Our target was the hydrogenase maturation factor HypA from an unclassified Candidatus Bathyarchaeota archaeon, or possibly one domain of it. The site lay across two helices and their neighboring loops.

The target sequence was: MTLAAYMHELSMASNIIDIAIQEAKKRNATSVFEVNLVVGKYSMLGLVQLRYCYDLLIKNTLLENSKLNMEHEDGKIHCDKCKYEGPIQLKDDPEYHIIFPTLVCPKCGKPAEIISGRDCYIKSLRVKT

The starting nanobody, numbered sequentially rather than by an antibody scheme, was: QVQLVESGGGLVQPGGSLRLSCVASGFTFDIPKSNWFRQAPGKEREFVAGVILLTGTTYYADSVKGRFTVSRDDAKNTVYLQMNSLKPEDTGVYYCKRLRLFFPDDLWGQGTQVTVSS

In silico complex, binder last:
Amino acid sequence: MTLAAYMHELSMASNIIDIAIQEAKKRNATSVFEVNLVVGKYSMLGLVQLRYCYDLLIKNTLLENSKLNMEHEDGKIHCDKCKYEGPIQLKDDPEYHIIFPTLVCPKCGKPAEIISGRDCYIKSLRVKT
Amino acid sequence: QVQLVESGGGLVQPGGSLRLSCVASGFTFDIPKSNWFRQAPGKEREFVAGVILLTGTTYYADSVKGRFTVSRDDAKNTVYLQMNSLKPEDTGVYYCKRLRLFFPDDLWGQGTQVTVSS
């Protein structure tokens, strides 16, 4: 287990918790029951690691004892050349299967860009006032 | 070898103020939060205040909200507890605790005595 493997999730969990606390305070909440999170497929977040960081950080905060609910959001890429919009489609060709971090269009093989599914954000909170 | 050293405790009259310091030797970024706890004689150790170090998010026990403030100086690896409007109920030994991400043991300081008395 390496520290580097958790730093992305630790940073994201810290930000989520800060936002949730600020939103709960704006509503004069006395406690938070649920934090409902959307996690993009291309966010590169490990859900097990994110939950570990969340559970560690919420102790003694307004979020103590809250439930973190996570749902996936599929992502899309866009190709300027052939106008493809859709998921990354990986053909099971072991010689050419994802060699570099650069994303390519499954239709034409040109570079493509992620247009959705890169983010992780709070969908909703359930609080007690 | 990370060590935590608290200082700034003492004897103060009700309504007075003290500022506690917790200095960490060998502070690292894999320590995601720092908390203050206190223990009165014959009682369990109780949470007082803390901070999530990556975001600066602070949080407080209800008994101290509005009177105590956590701050930090990252260049000095120090977390502070400013205690205002002190009451006799605030008497106890104050401990700095740092949570470590990958270790079963949390880091505790040796404690600093705070006594609020006429």

Every structure and outcome here was a computer prediction, with nothing measured at the bench.

At the outset, the nanobody's CDR3 covered the target's N-terminus, Y52 and L56. CDR1 reached target L57 and the loop beyond it, while CDR2 followed the helix from target L10 to D18. Each round mutated the incumbent, the best design so far.

Round one combined L54H in CDR2 with L101F and F102M in CDR3, and the calculation strongly disfavored it. Binder L54 had touched target L10 and S14, L101 had met target L3, Y52 and L56, and F102 had covered the N-terminus and Y6. No reliable complex emerged, leaving the cause unclear.

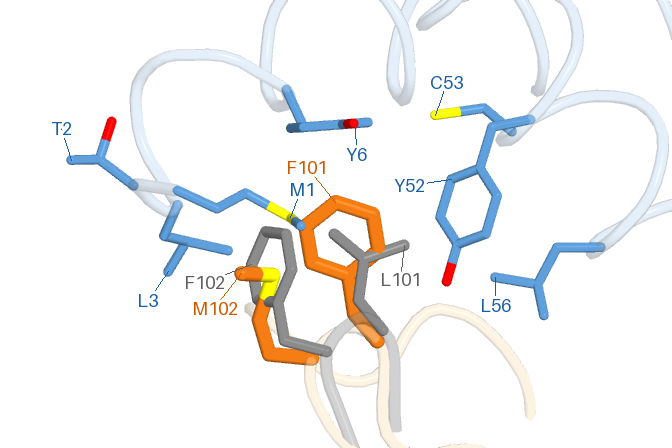
L101F and F102M laid onto the earlier pose near target L3, Y6 and Y52, with old side chains gray, new ones orange and target residues blue. In every panel, a dashed line is a polar contact in that particular model; the text counts only contacts that most of the models share.

Round two, T55K, T57D and T58W in CDR2, was also heavily disfavored. Binder T55 had rested against target S14, N15 and D18, T57 had hydrogen-bonded to D18, and T58 had grazed target K25. The variant could not be placed confidently; one possible cause was repulsion between the new aspartate and D18.

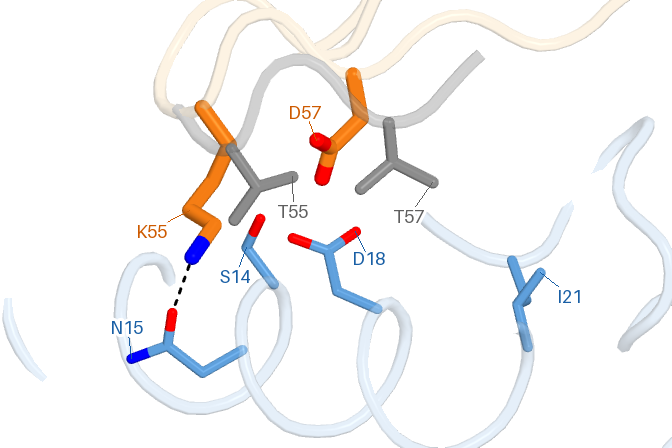
T55K and T57D beside target S14, N15 and D18.

Round three brought F29S in CDR1, L54I and F103H in CDR3, which the calculation favored. Binder I54 kept leucine's contacts with target L10 and S14, while neither S29 nor H103 steadily touched the target. The contacts did not explain the gain, but all three mutations went into the new incumbent.

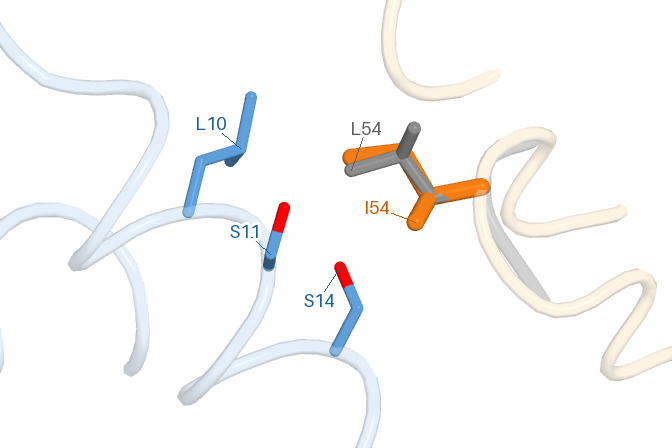
L54I beside target L10, S11 and S14.

In round four, K33D in CDR1 with L99I and F102V in CDR3 was sharply disfavored. Binder K33 had hydrogen-bonded to the backbone of target L56, L57 and K59, and L99 had leaned on L56. No dependable pose remained. Aspartate cannot donate side-chain hydrogen bonds as lysine does, which may have contributed.

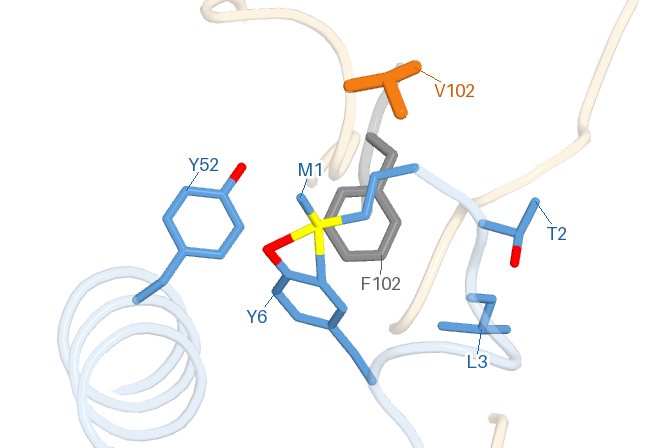
F102V near target M1, T2, Y6 and Y52.

Round five tried L99G, L101K and F102Y, and the calculation disfavored them by a wide margin. The complex became uncertain. Glycine removed the side chain facing target L56, and lysine brought charge toward target L3 and Y52, both plausible costs on a greasy surface.

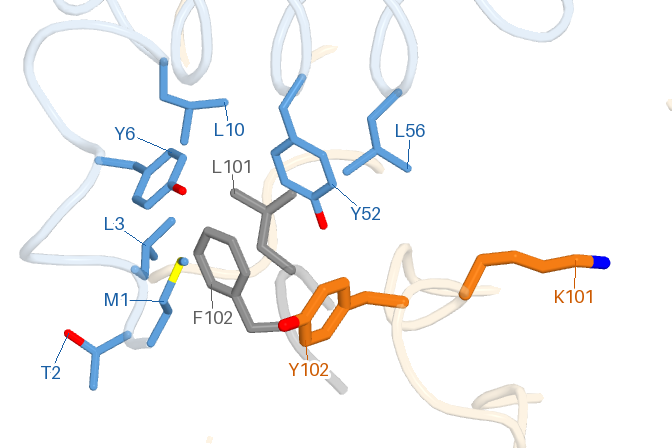
F102Y and L101K laid onto the earlier pose near target L3, Y6 and Y52.

T55I, Y59S and L99Y, in round six, were strongly disfavored. Binder I55 still met target S14 and N15, and Y99 kept target L56 while adding K59 and a hydrogen bond to N60. Binder P32 also reached L56. But S59 only brushed target N60 and T61, where tyrosine had nestled, and binder T57 lost its packing against target D18. Those losses may have outweighed the additions.

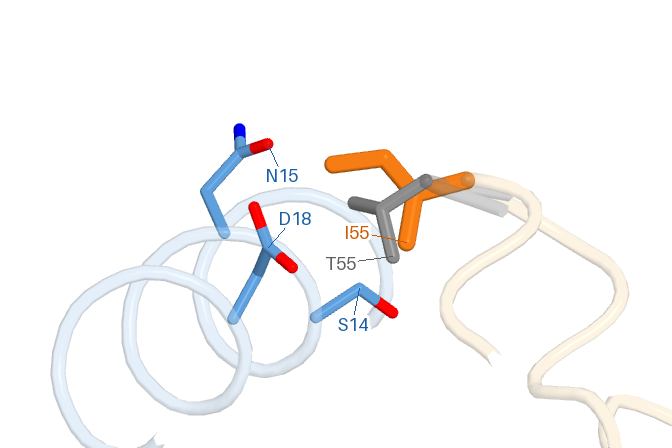
T55I beside target S14, N15 and D18.

The calculation heavily disfavored round seven's Y59D, L99R and L101M. With no trustworthy pose, I could only infer the costs: the ring against target N60 and T61 was gone, and a charge replaced the leucine beside target L56.

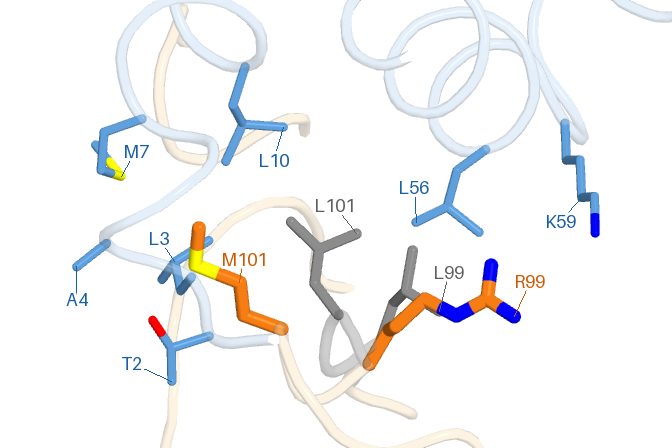
L101M and L99R laid onto the earlier pose near target L3, L10 and L56.

Round eight put aromatics at three positions, I54Y, Y59F and L99Y, and was greatly disfavored. Binder Y54 touched target M7 and L10, giving up S14. Binder F59 kept target T61 but traded N60 for I21, and Y99 stayed on target L56. The shifted contacts suggested a less comfortable fit for CDR2.

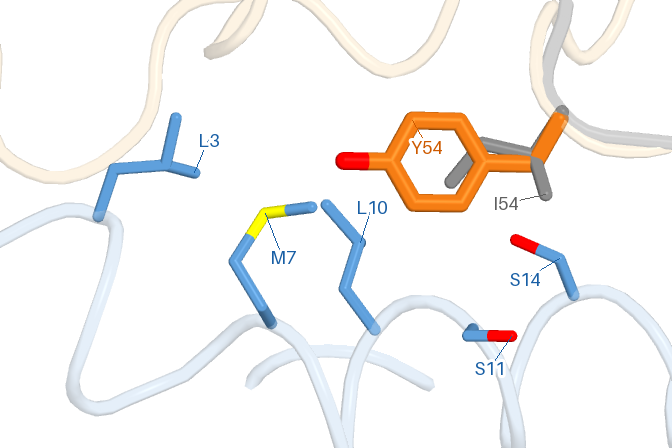
I54Y near target M7, L10 and S14.

For round nine the mutations were D30L and K33N in CDR1, plus F102L, and the calculation strongly disfavored them. Binder D30 had only skimmed target L3, whereas K33 had gripped the target backbone. No convincing complex formed, perhaps because asparagine was too short to make those bonds.

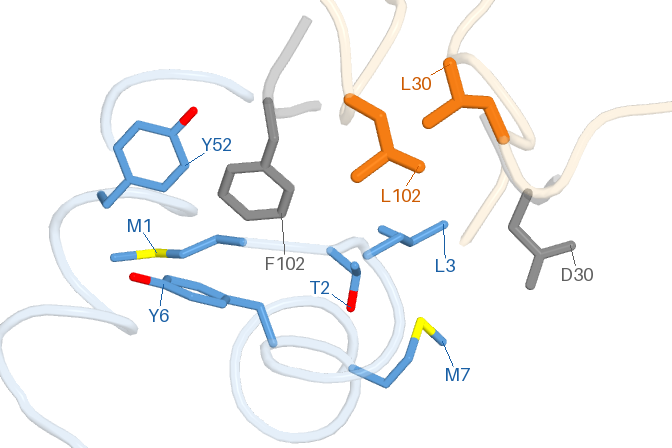
F102L and D30L laid onto the earlier pose near target L3, Y6 and M7.

Round ten, K33A, I54F and L101A, was severely disfavored as well, and gave no reliable pose. The alanines removed the binder's lysine amine and most of the side chain against target L3 and Y52, while phenylalanine added bulk beside target L10. Any of these could have mattered.

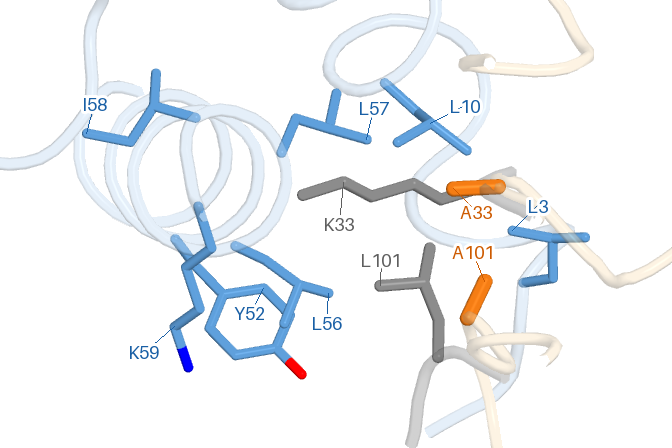
L101A and K33A laid onto the earlier pose near target L3, Y52, L57 and K59.

Round eleven combined D30L, I54L and F102L, which the calculation neither favored nor disfavored. Binder L30 settled against target L3 and M7, and L54 touched target L10, S11 and S14. Binder L102 released target M1 and T2, kept Y6 and Y52, and made a backbone hydrogen bond to Y52. The incumbent stayed. Since D30L and F102L were tolerated here, suspicion for round nine fell on K33N, although position 54 also differed.

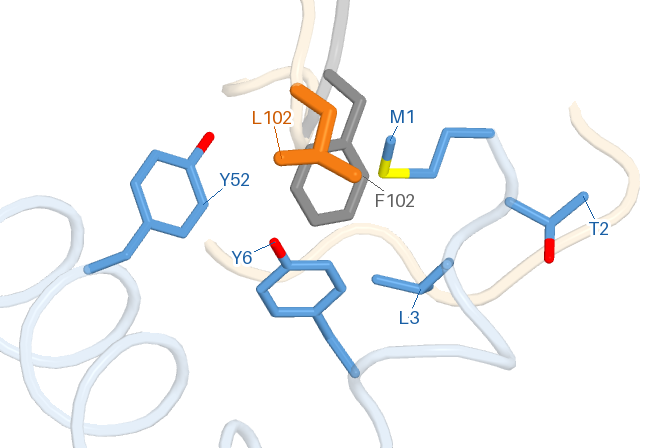
F102L near target M1, T2, Y6 and Y52.

P32R in CDR1, Y59I and F102W made up round twelve and were heavily disfavored. Binder P32 had sat against target L10, a seemingly poor neighbor for arginine, and position 59 again lost its ring. Without a dependable structure, the effects could not be separated.

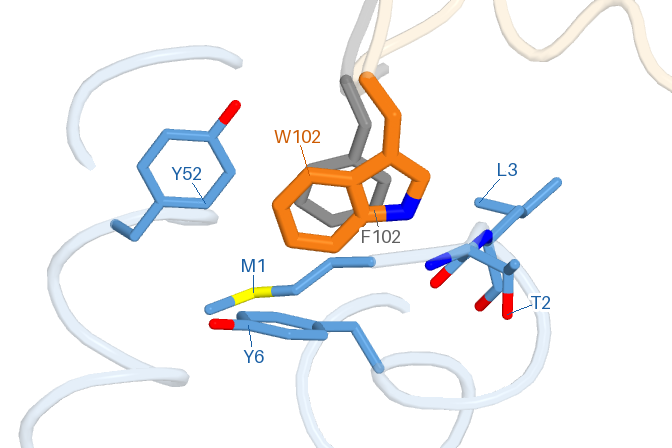
F102W laid onto the earlier pose near target M1, Y6 and Y52.

In round thirteen, Y59T, L101M and F102G were strongly disfavored by the calculation. The pose was again uncertain. Shrinking binder residues 59 and 102 plausibly uncovered both ends of the site, target N60 and T61 at one and the N-terminus at the other.

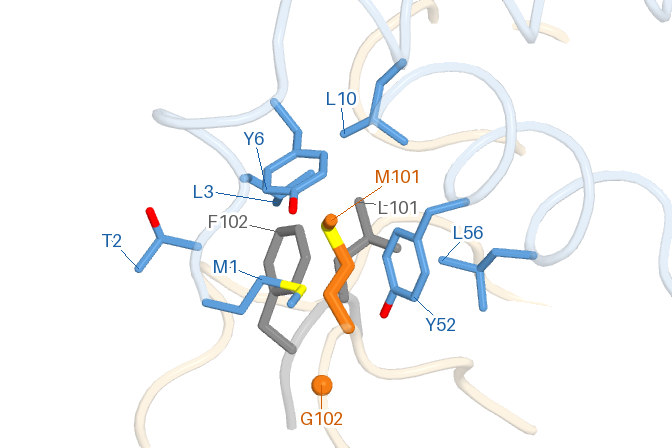
L101M and F102G near target L3, Y6 and Y52.

Round fourteen made a single mutation, T57Q, and the calculation sharply disfavored it. Binder T57 had both touched and hydrogen-bonded to target D18; with glutamine, no confident complex remained. Glutamine can also donate hydrogen bonds, so threonine's short reach and compact shape probably mattered.

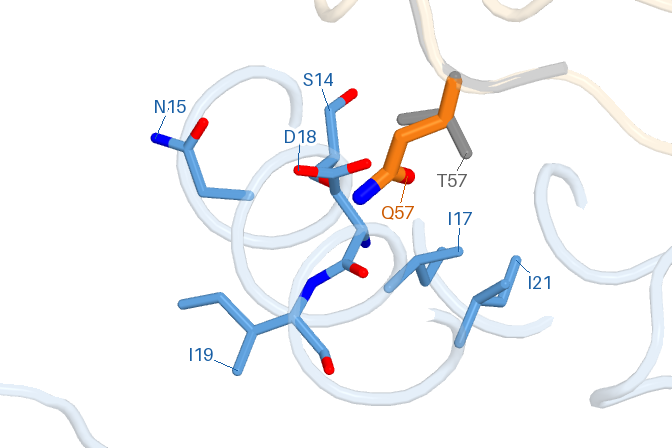
T57Q laid onto the earlier pose near target S14, D18 and I21.

P32V alone, in round fifteen, was favored by the calculation. Proline had touched target L10 in the incumbent, and valine touched both L10 and L57. Binder L101 regained a backbone hydrogen bond to target Y52, while F102 lost contact with that tyrosine. A small branched hydrocarbon apparently suited the space between the two leucines, and this became the incumbent.

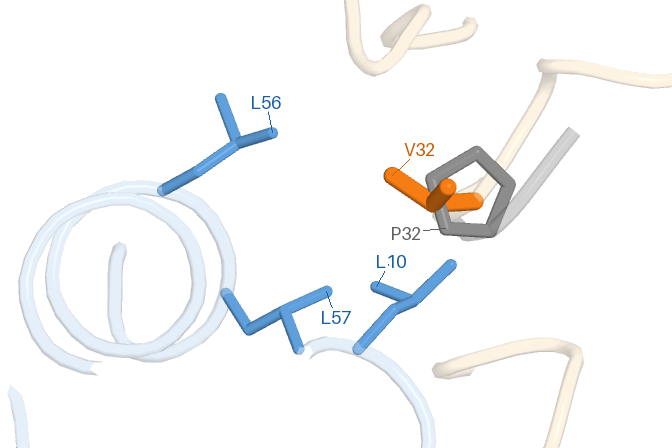
P32V beside target L10, L56 and L57.

Round sixteen, T55R, T57Y and F102M, was greatly disfavored. Binder R55 retained target S14 and N15, but Y57 scarcely reached target D18 and made no hydrogen bond. Binder M102 left target M1, T2 and L3, kept Y6, and engaged Y52 through packing and a backbone hydrogen bond, which L101 lost. Binder V32 gained target L56, and I54 lost target S14. The weakened D18 contact echoed round fourteen, though it was not isolated here.

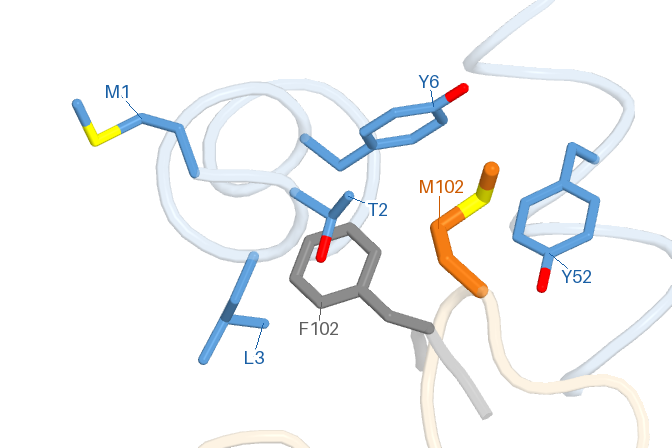
F102M near target M1, L3, Y6 and Y52.

The best design therefore carried F29S, P32V, L54I and F103H. The calculation favored it over the start, and its predicted interface was confident.

Its sequence was: QVQLVESGGGLVQPGGSLRLSCVASGFTSDIVKSNWFRQAPGKEREFVAGVILITGTTYYADSVKGRFTVSRDDAKNTVYLQMNSLKPEDTGVYYCKRLRLFHPDDLWGQGTQVTVSS

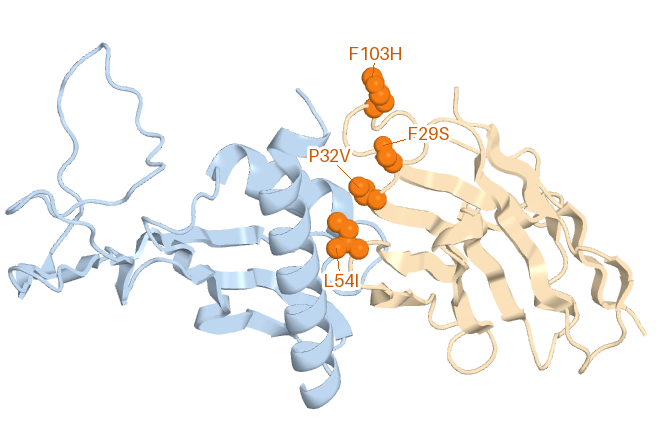
The final complex, with the target pale blue, the binder pale orange and the mutated side chains as orange spheres.

So what did this target want? The predictions favored compact hydrophobic side chains at its leucines: binder V32 against target L10 and L57, and isoleucine or leucine at binder 54 beside L10. In CDR3, they favored keeping L99 on target L56, L101 on target L3, Y6 and Y52, and F102 over the N-terminus, where leucine was tolerated in one combination.

On the polar side, they favored binder T57 bonded to target D18, K33 bonded to the backbone of target L57 and K59, and Y59 against target N60 and T61. Binder N35 and framework F47 also met N60, but were never varied.

The predictions argued against longer side chains at binder 57, rings at 54, charges facing the hydrophobic patch, and replacing K33, Y59, L99 or L101. Only the warning at 57 rested on a single mutation; the rest came from combinations and remained less certain.